# Substitutions in a minibinder against an HTH arsR-type protein

The target is an HTH arsR-type domain-containing protein from Bacillota.

Target sequence: MTIEYKTYAKCLKVLSDETRLEIMDLLSEGEMCACALLDQFSITQPTLSYHMKMMKDCGLVDSRKDGIWVKYSVNHEKLDELKDFFQTMAKQSTTV

Starting binder sequence: GKEEIIEEIYREFKKEFRKSVRKVRRKFGGKPYNWDEFFDEQLDIIERLLEENGLTFDDIDVKELFNYNAPYLYQ

Co-folded model of the target and the binder:
């Protein structure tokens, strides 16, 4: 059994921000460019860049360049890891 | 101490930020500029400065750092 508590804690710390949670929810529906994300939130470009860097650095988000645009997508493999981790805990805690 | 290290990092970043803004103004005057890429590069600079001193983004307020430098973008 490989225990990735430090990795999971890093991801959860990143997700402990309301804006980053909303970004993840939006990205779960599909890839988005930075301009679309800015339209959804009343935040500045450098603030968005900071949020996206935090999510990329912990592995929750991937980015790619498409010409002059940056596009972001969810790392579904990382999300599946977190989901499985929580599901394991939930099964253990289903008793009173 | 740690506060003095952070102050030096902010001073070094301020110098690099001003250079980056001037370069953008000289090089990309009449054509679209990718601000996403610009700020990603600035974040990489500050990350490097932090790492050279054994620090991380948890040790600073990134929003305050960019707010401190925001007036320079309009000069």
């Amino acid at each position: 059994m490989t225990i990735e508590y430090k990795t999971y804690a890093k991801c959860l710390k990143v997700l402990s921000d309301e804006t980053r949670l909303e970004i993840m929810d939006l990205l779960s529906e599909g890839e988005m460019c930075a301009c679309a994300l800015l339209d959804q939130f009343s935040i500045t470009q450098p603030t968005l860049s900071y949020h996206m860097k935090m999510m990329k650095d912990c592995g929750l988000v991937d980015s790619r360049k498409d010409g002059i645009w940056v596009k972001y997508s969810v790392n579904h493999e990382k999300l599946d890891e977190l989901k499985d981790f929580f599901q394991t805990m939930a099964k253990q805690s289903t008793t009173v | 101490g740690k506060e003095e290290i952070i102050e030096e990092i902010y001073r070094e970043f301020k110098k690099e930020f001003r250079k980056s803004v001037r370069k953008v103004r000289r090089k990309f005057g009449g054509k679209p500029y990718n601000w996403d890429e610009f700020f990603d590069e600035q974040l990489d600079i500050i990350e490097r400065l932090l790492e050279e001193n054994g620090l991380t983004f948890d040790d600073i307020d990134v929003k305050e750092l960019f707010n401190y430098n925001a007036p320079y973008l309009y000069q």

The structures and binding effects described here, however plausible, are computed predictions and have not been measured.

## The binder's second helix and the segments after it

Predicted binding after D36L/F57S is worse than that of the starting binder, which serves as the first parent sequence. D36L replaces an acid in the binder's second helix with a hydrophobic side chain, and F57S replaces an aromatic ring in the following loop with a small polar group. Neither parent nor mutant can be placed reliably on the target, so no contact explains the difference.

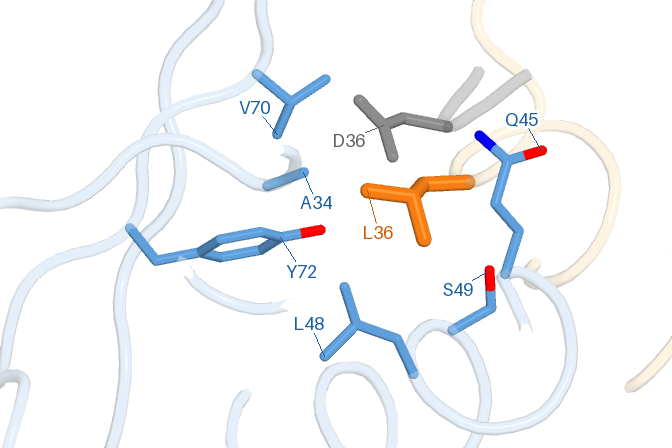
Binder substitution D36L is shown with target A34, Q45, S49 and V70, with the old side chain in gray, the new one in orange and target residues in blue. Throughout, dashed lines are the polar contacts of just the one model drawn; the text goes by what most predictions agree on, which may be fewer bonds.

Once D36G/E47I is made, the modelled interaction with the target is weakened. The binder's second helix loses two negative charges and gains a glycine and a β-branched isoleucine. Glycine may loosen the helix, but the binding mode is still undefined and the cause remains open.

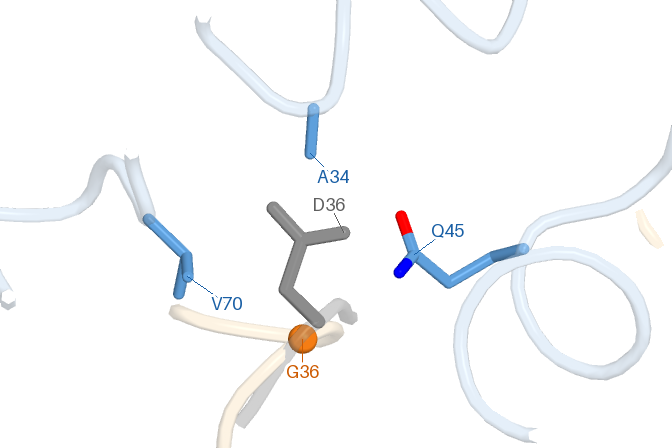
Binder substitution D36G is shown with target A34, Q45 and V70.

For D36P/E47V/F66I, the prediction is poorer binding. Proline and valine are generally unfavorable within a helix, and F66I removes a ring from the binder's third helix. This mutant also lacks a dependable position on the target, and the three effects cannot be separated.

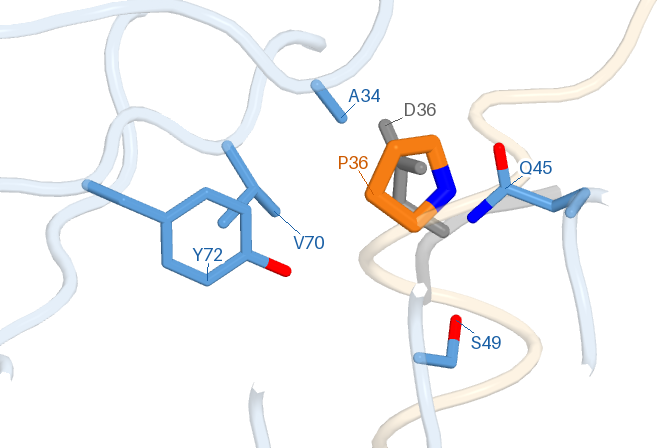
Binder substitution D36P appears with target A34, Q45, S49, V70 and Y72.

The computed affinity of D36T/F39I/D40L trails that of the parent sequence. Two acids and an aromatic residue in the binder's second helix give way to uncharged, branched side chains. The more hydrophobic surface does not produce a well-defined complex, and the starting sequence remains the parent.

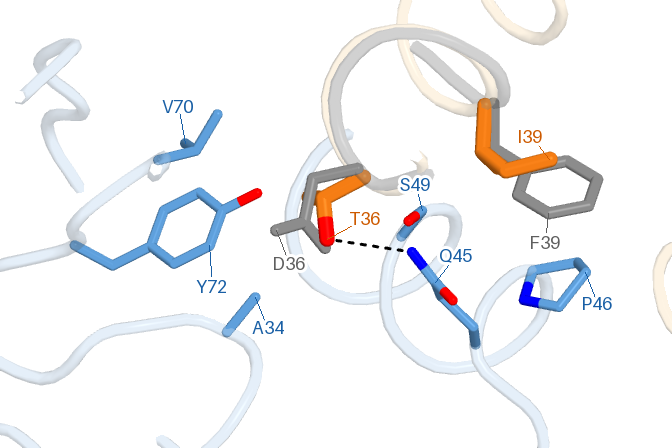
Binder substitutions D36T/F39I are shown with target Q45, P46, S49 and V70.

By the model's reckoning, D36A/D40E is a far stronger binder than the parent sequence. The binder now takes up a defined position, in which its A36 rests against target V70 and its E40 forms a salt bridge with target K56 and a hydrogen bond with target Y72. A methyl group plausibly suits the nonpolar valine better than a carboxylate does, while the extra methylene of glutamate may bring the acid within reach of both partners. The gain belongs to the pair, which is carried forward as the new parent sequence.

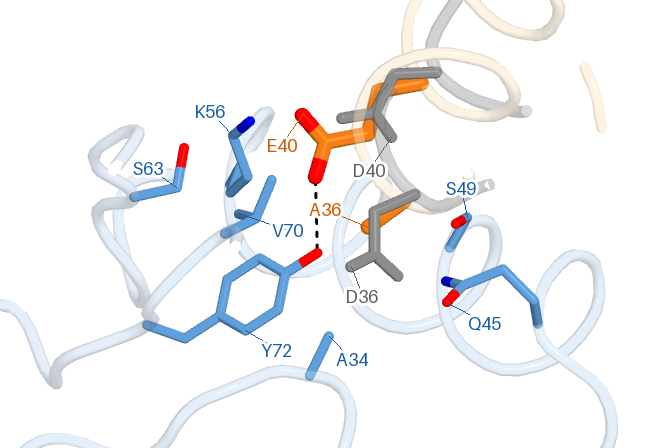
Binder substitutions D36A/D40E are shown with target Q45, K56, V70 and Y72.

## The surface facing target Q45, P46, K53 and V70

Given F39V/V62L, the binder is expected to bind the target far worse. In the parent, binder F39 lies against Q45 and P46 of a target helix, and binder V62 contacts target Y50. The mutant no longer docks in a reliable way. Valine may be too short to cover the surface that the ring occupies, although the larger leucine at binder position 62 could also disturb the fit.

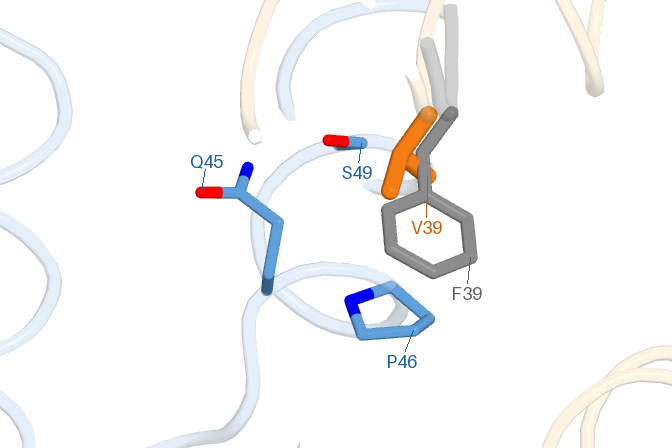
Binder substitution F39V appears with target Q45, P46 and S49.

Modelled binding after F39S/D44Q is far worse than that of the parent sequence. Serine removes the ring that covers target Q45 and P46, and glutamine removes the charge with which binder D44 pairs with target K53. No clear binding mode survives, perhaps because a nonpolar contact and a salt bridge are given up together.

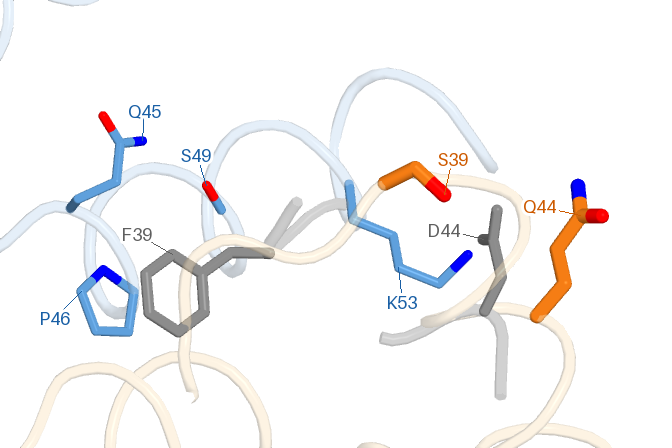
Binder substitutions F39S/D44Q are superimposed on the parent's pose, with target Q45, P46, S49 and K53.

With A36T/F57V in place, the predicted interaction is severely undermined. Threonine adds a branch and a hydroxyl where binder A36 meets target V70. Valine shortens binder F57, a loop residue that spans target Y50, K53 and M54 in the parent. Either change could spoil the packing, and the mutant's placement is too uncertain to show which does.

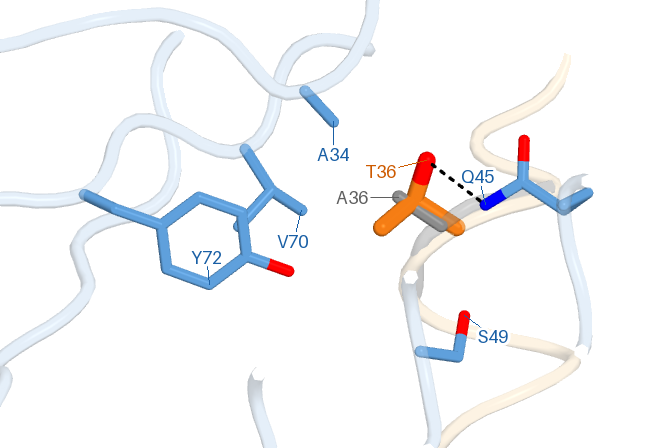
Binder substitution A36T is shown with target A34, Q45, V70 and Y72.

For A36D/N67S, the model's verdict is weaker binding. The restored binder D36 still touches target V70 and adds a hydrogen bond to target Q45, while binder Y74 loses its contact with target P46. Binder position 67 has no persistent partner before or after, so the likelier cost is a carboxylate partly shielded from water beside a valine. Unlike the starting binder, this mutant has a defined binding mode with D36, which suggests that binder E40 helps to establish it.

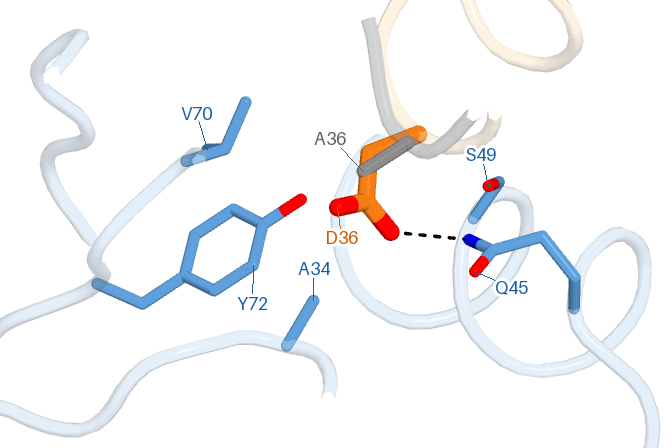
Binder substitution A36D appears with target A34, Q45, S49 and V70.

The affinity predicted for F39R/E47I/Y74Q falls far below that of the parent sequence. Binder F39 and Y74 both contact target P46 in the parent, and both become flexible polar residues. E47I removes a salt bridge with target K53, along with a close approach to the like-charged target D57. Any relief of that repulsion appears insufficient, as the mutant has no dependable position on the target.

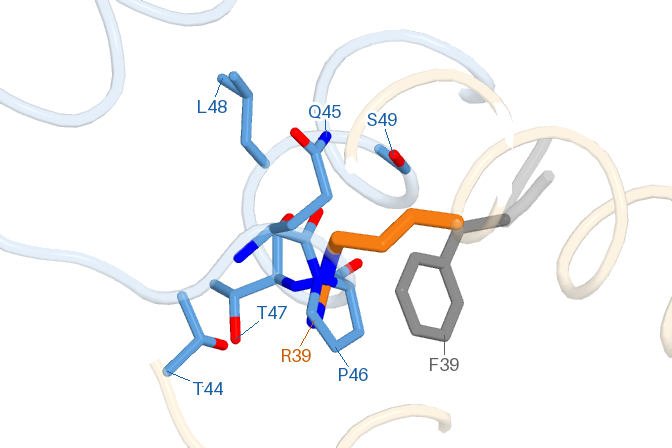
Binder substitution F39R is superimposed on the parent's pose, with target T44, Q45, P46 and S49.

According to the model, A36D/F39W is a weaker binder than the parent sequence. Binder W39 keeps the contacts with target Q45 and P46, and binder D36 again touches target V70 and hydrogen-bonds to target Q45. The hydrogen bond from binder E40 to target Y72 is lost. A larger ring is thus compatible with the binding mode, and because both A36D mutants decline, the loss cannot be assigned to tryptophan.

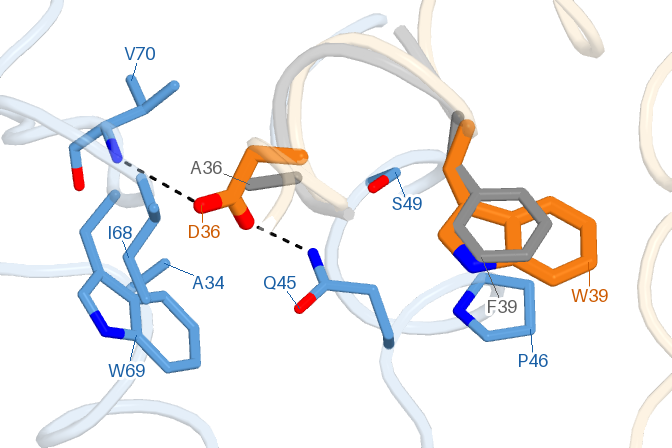
Binder substitutions A36D/F39W are shown with target Q45, P46, W69 and V70.

If the binder receives F39R/D44Y, it is predicted to bind far less well. Arginine puts a charge where the phenyl ring meets target Q45 and P46, and tyrosine cannot reproduce the salt bridge between binder D44 and target K53. The complex becomes poorly defined, so a ring added at binder position 44 apparently does not make up for these losses.

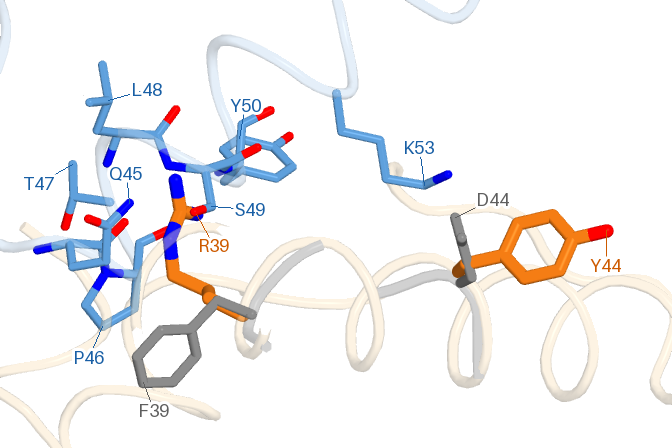
Binder substitutions F39R/D44Y are superimposed on the parent's pose, with target Q45, P46, Y50 and K53.

Computed binding after W35Y/A36H is much poorer than that of the parent sequence. Binder W35 only grazes target Q45 in the parent, whereas binder A36 sits directly against target V70. The bulkier, more polar histidine is therefore the more likely cause, although the mutant yields no trustworthy complex in which to check this.

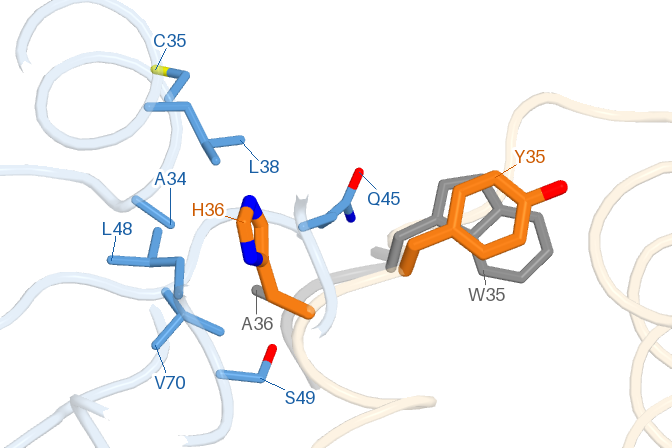
Binder substitutions W35Y/A36H appear with target A34, L38, Q45 and V70.

## The loops flanking the binder's second helix

Once Y33F/W35E is made, the predicted interaction with the target is strengthened. Both positions remain marginal, with binder residue 33 brushing target I68 and binder residue 35 brushing target Q45, so their own contacts do not explain the gain. Between them, however, binder N34 gains hydrogen bonds to the backbone of target G67 and W69 and settles against that tryptophan. The substitutions may let the binder loop seat more closely, outweighing a lost contact between binder Y74 and target P46. Both join the parent sequence.

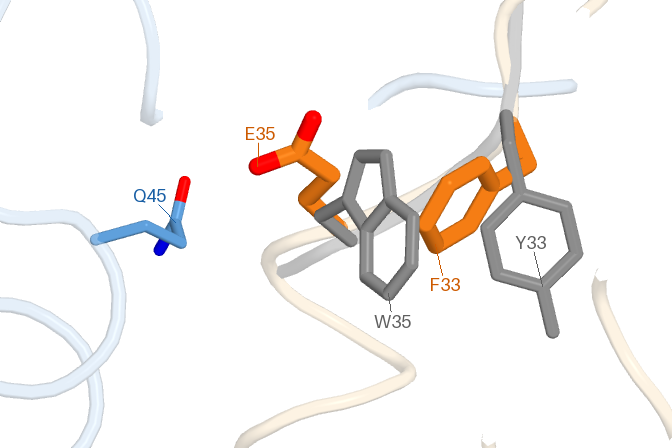
Binder substitutions Y33F/W35E are shown with target Q45.

For P32E/F57W/F66L, the prediction is better binding. Binder E32 lies against target I68, which the proline scarcely reaches. Binder W57 retains contact with target K53 and M54 but not Y50, and binder L66 takes over the phenylalanine's contact with target P46. Elsewhere, binder K63 now meets target Y50, and binder N67 hydrogen-bonds to target T44 and T47. These gains suggest that the third helix fits the target more closely, though no single substitution can be credited. All three are carried forward.

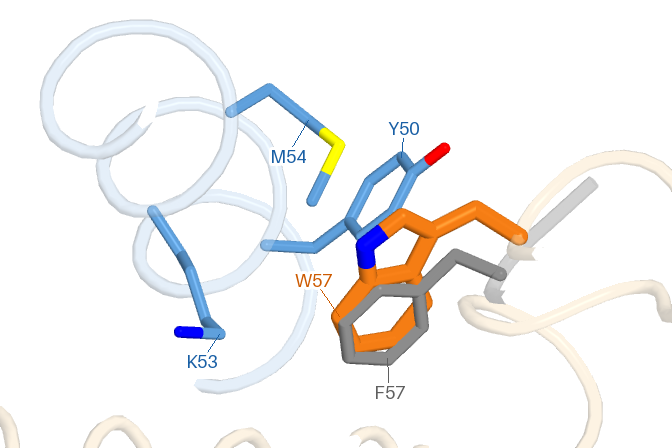
Binder substitution F57W appears with target Y50, K53 and M54.

## The helical turn opposite target K65, V70 and P46

The expected affinity of A36H/E37R lags far behind that of the updated parent sequence. In the parent, binder E37 lies along target K65 and forms a salt bridge with it, so arginine would bring two positive charges together. Histidine again replaces the alanine beside target V70. Both changes are plausible liabilities, and the mutant cannot be positioned with confidence.

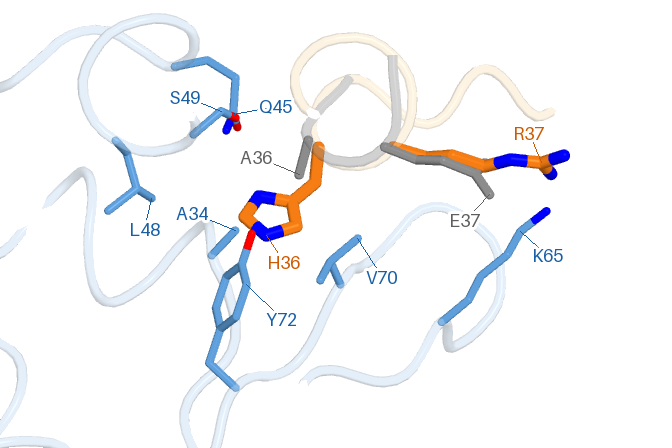
Binder substitutions A36H/E37R are superimposed on the parent's pose, with target Q45, K65, V70 and Y72.

The model rates A36N/F39V a far weaker binder than the parent sequence. A polar amide replaces the methyl group facing target V70, and valine replaces the ring over target Q45 and P46. The defined binding mode disappears, which suggests that the added loop and third-helix contacts cannot compensate for changes at these two sites.

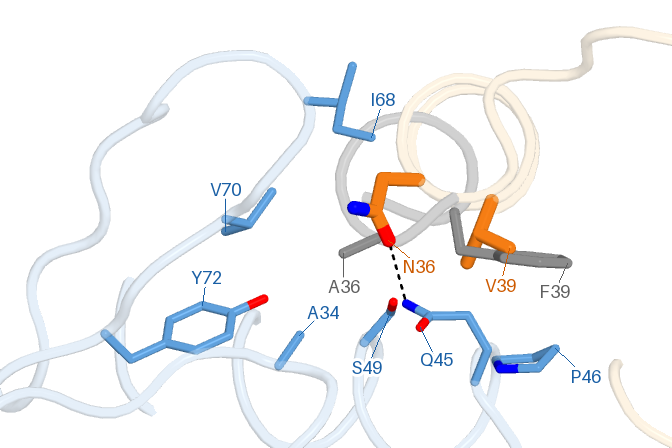
Binder substitutions A36N/F39V are shown with target Q45, P46, I68 and V70.

Given A36Y/F39Y, the binder is expected to bind the target less well. Binder Y36 reaches target A34 and Q45 as well as V70, and binder Y39 maintains the contacts with target Q45 and P46. However, binder N34 no longer packs against target W69, and binder E40 loses its hydrogen bond to target Y72. A large side chain can therefore fit at binder position 36, but the pair's added bulk may displace neighboring interactions.

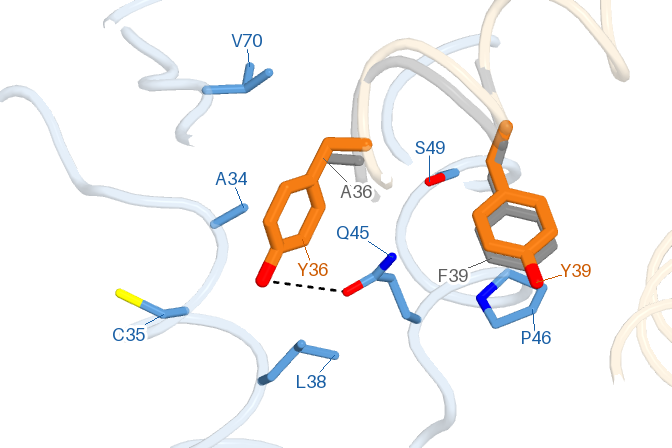
Binder substitutions A36Y/F39Y appear with target A34, Q45, P46 and V70.

Predicted binding after E37Q/F39V is far worse than that of the parent sequence. Glutamine keeps roughly the shape of binder E37 but lacks the charge that pairs with target K65, and valine again removes the ring from target Q45 and P46. As with the other F39V mutants, no reliable complex emerges. This recurrence implicates the valine, although it is never tested alone.

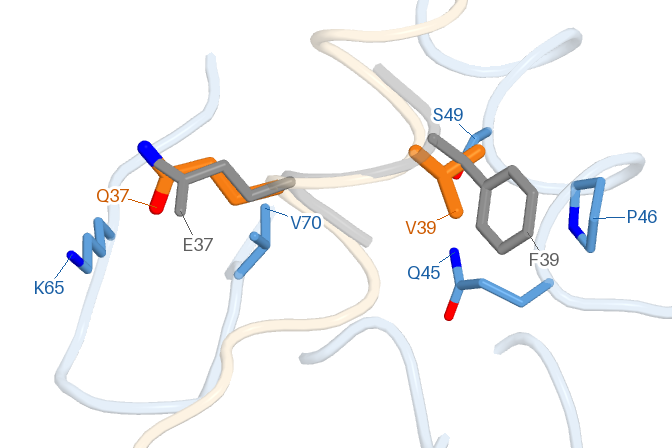
Binder substitutions E37Q/F39V are shown with target Q45, P46, K65 and V70.

## The interface as a whole

The best design of the series carries P32E/Y33F/W35E/D36A/D40E/F57W/F66L. It is predicted to bind far better than the starting binder, and its interface is modelled with confidence.

Final binder sequence: GKEEIIEEIYREFKKEFRKSVRKVRRKFGGKEFNEAEFFEEQLDIIERLLEENGLTWDDIDVKELLNYNAPYLYQ

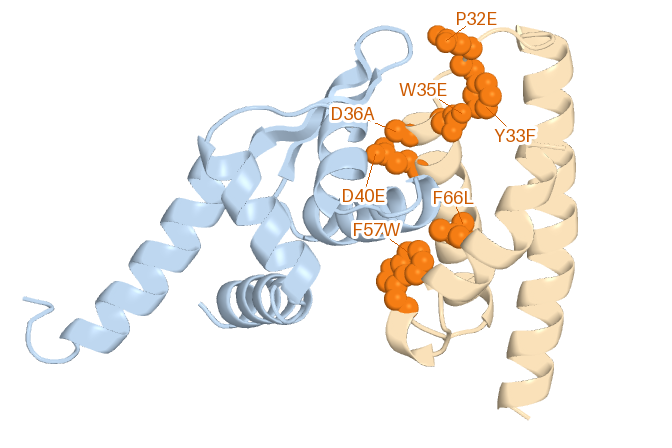
The whole final complex is shown with the target in pale blue, the binder in pale orange and the side chains that differ from the start as orange spheres.

The predictions favor a binder whose second helix presents alanine at position 36 to target V70 and phenylalanine at position 39 to target Q45 and P46, with binder L43 lying against target S49, Y50 and K53. Every mutant that replaces binder A36 fares worse, though size alone cannot be the reason, since those with aspartate or tyrosine keep a defined complex. At binder position 39, only aromatic replacements are seen to preserve one. Because substitutions always come in groups, these preferences are inferences.

Around this nonpolar center, the favored design sets acids opposite the target's lysines. Binder E37 pairs with target K65, binder E40 with target K56, binder D44 and E47 with target K53, and binder D58 with target K13. Binder E40 also hydrogen-bonds to target Y72.

On one flank, the models favor a binder loop that brings E32 against target I68 and the amide of binder N34 to the backbone of target G67 and W69. On the other, they favor an aromatic residue at binder position 57 against target K53 and M54, binder V62 and K63 against target Y50, a hydrophobic residue at binder position 66 against target P46, and binder N67 within hydrogen-bonding reach of target T44 and T47. In the binder, the predictions argue against removing the ring at position 39 or 57, placing polar or bulky groups at position 36, and neutralizing or reversing the acids that face the target's lysines.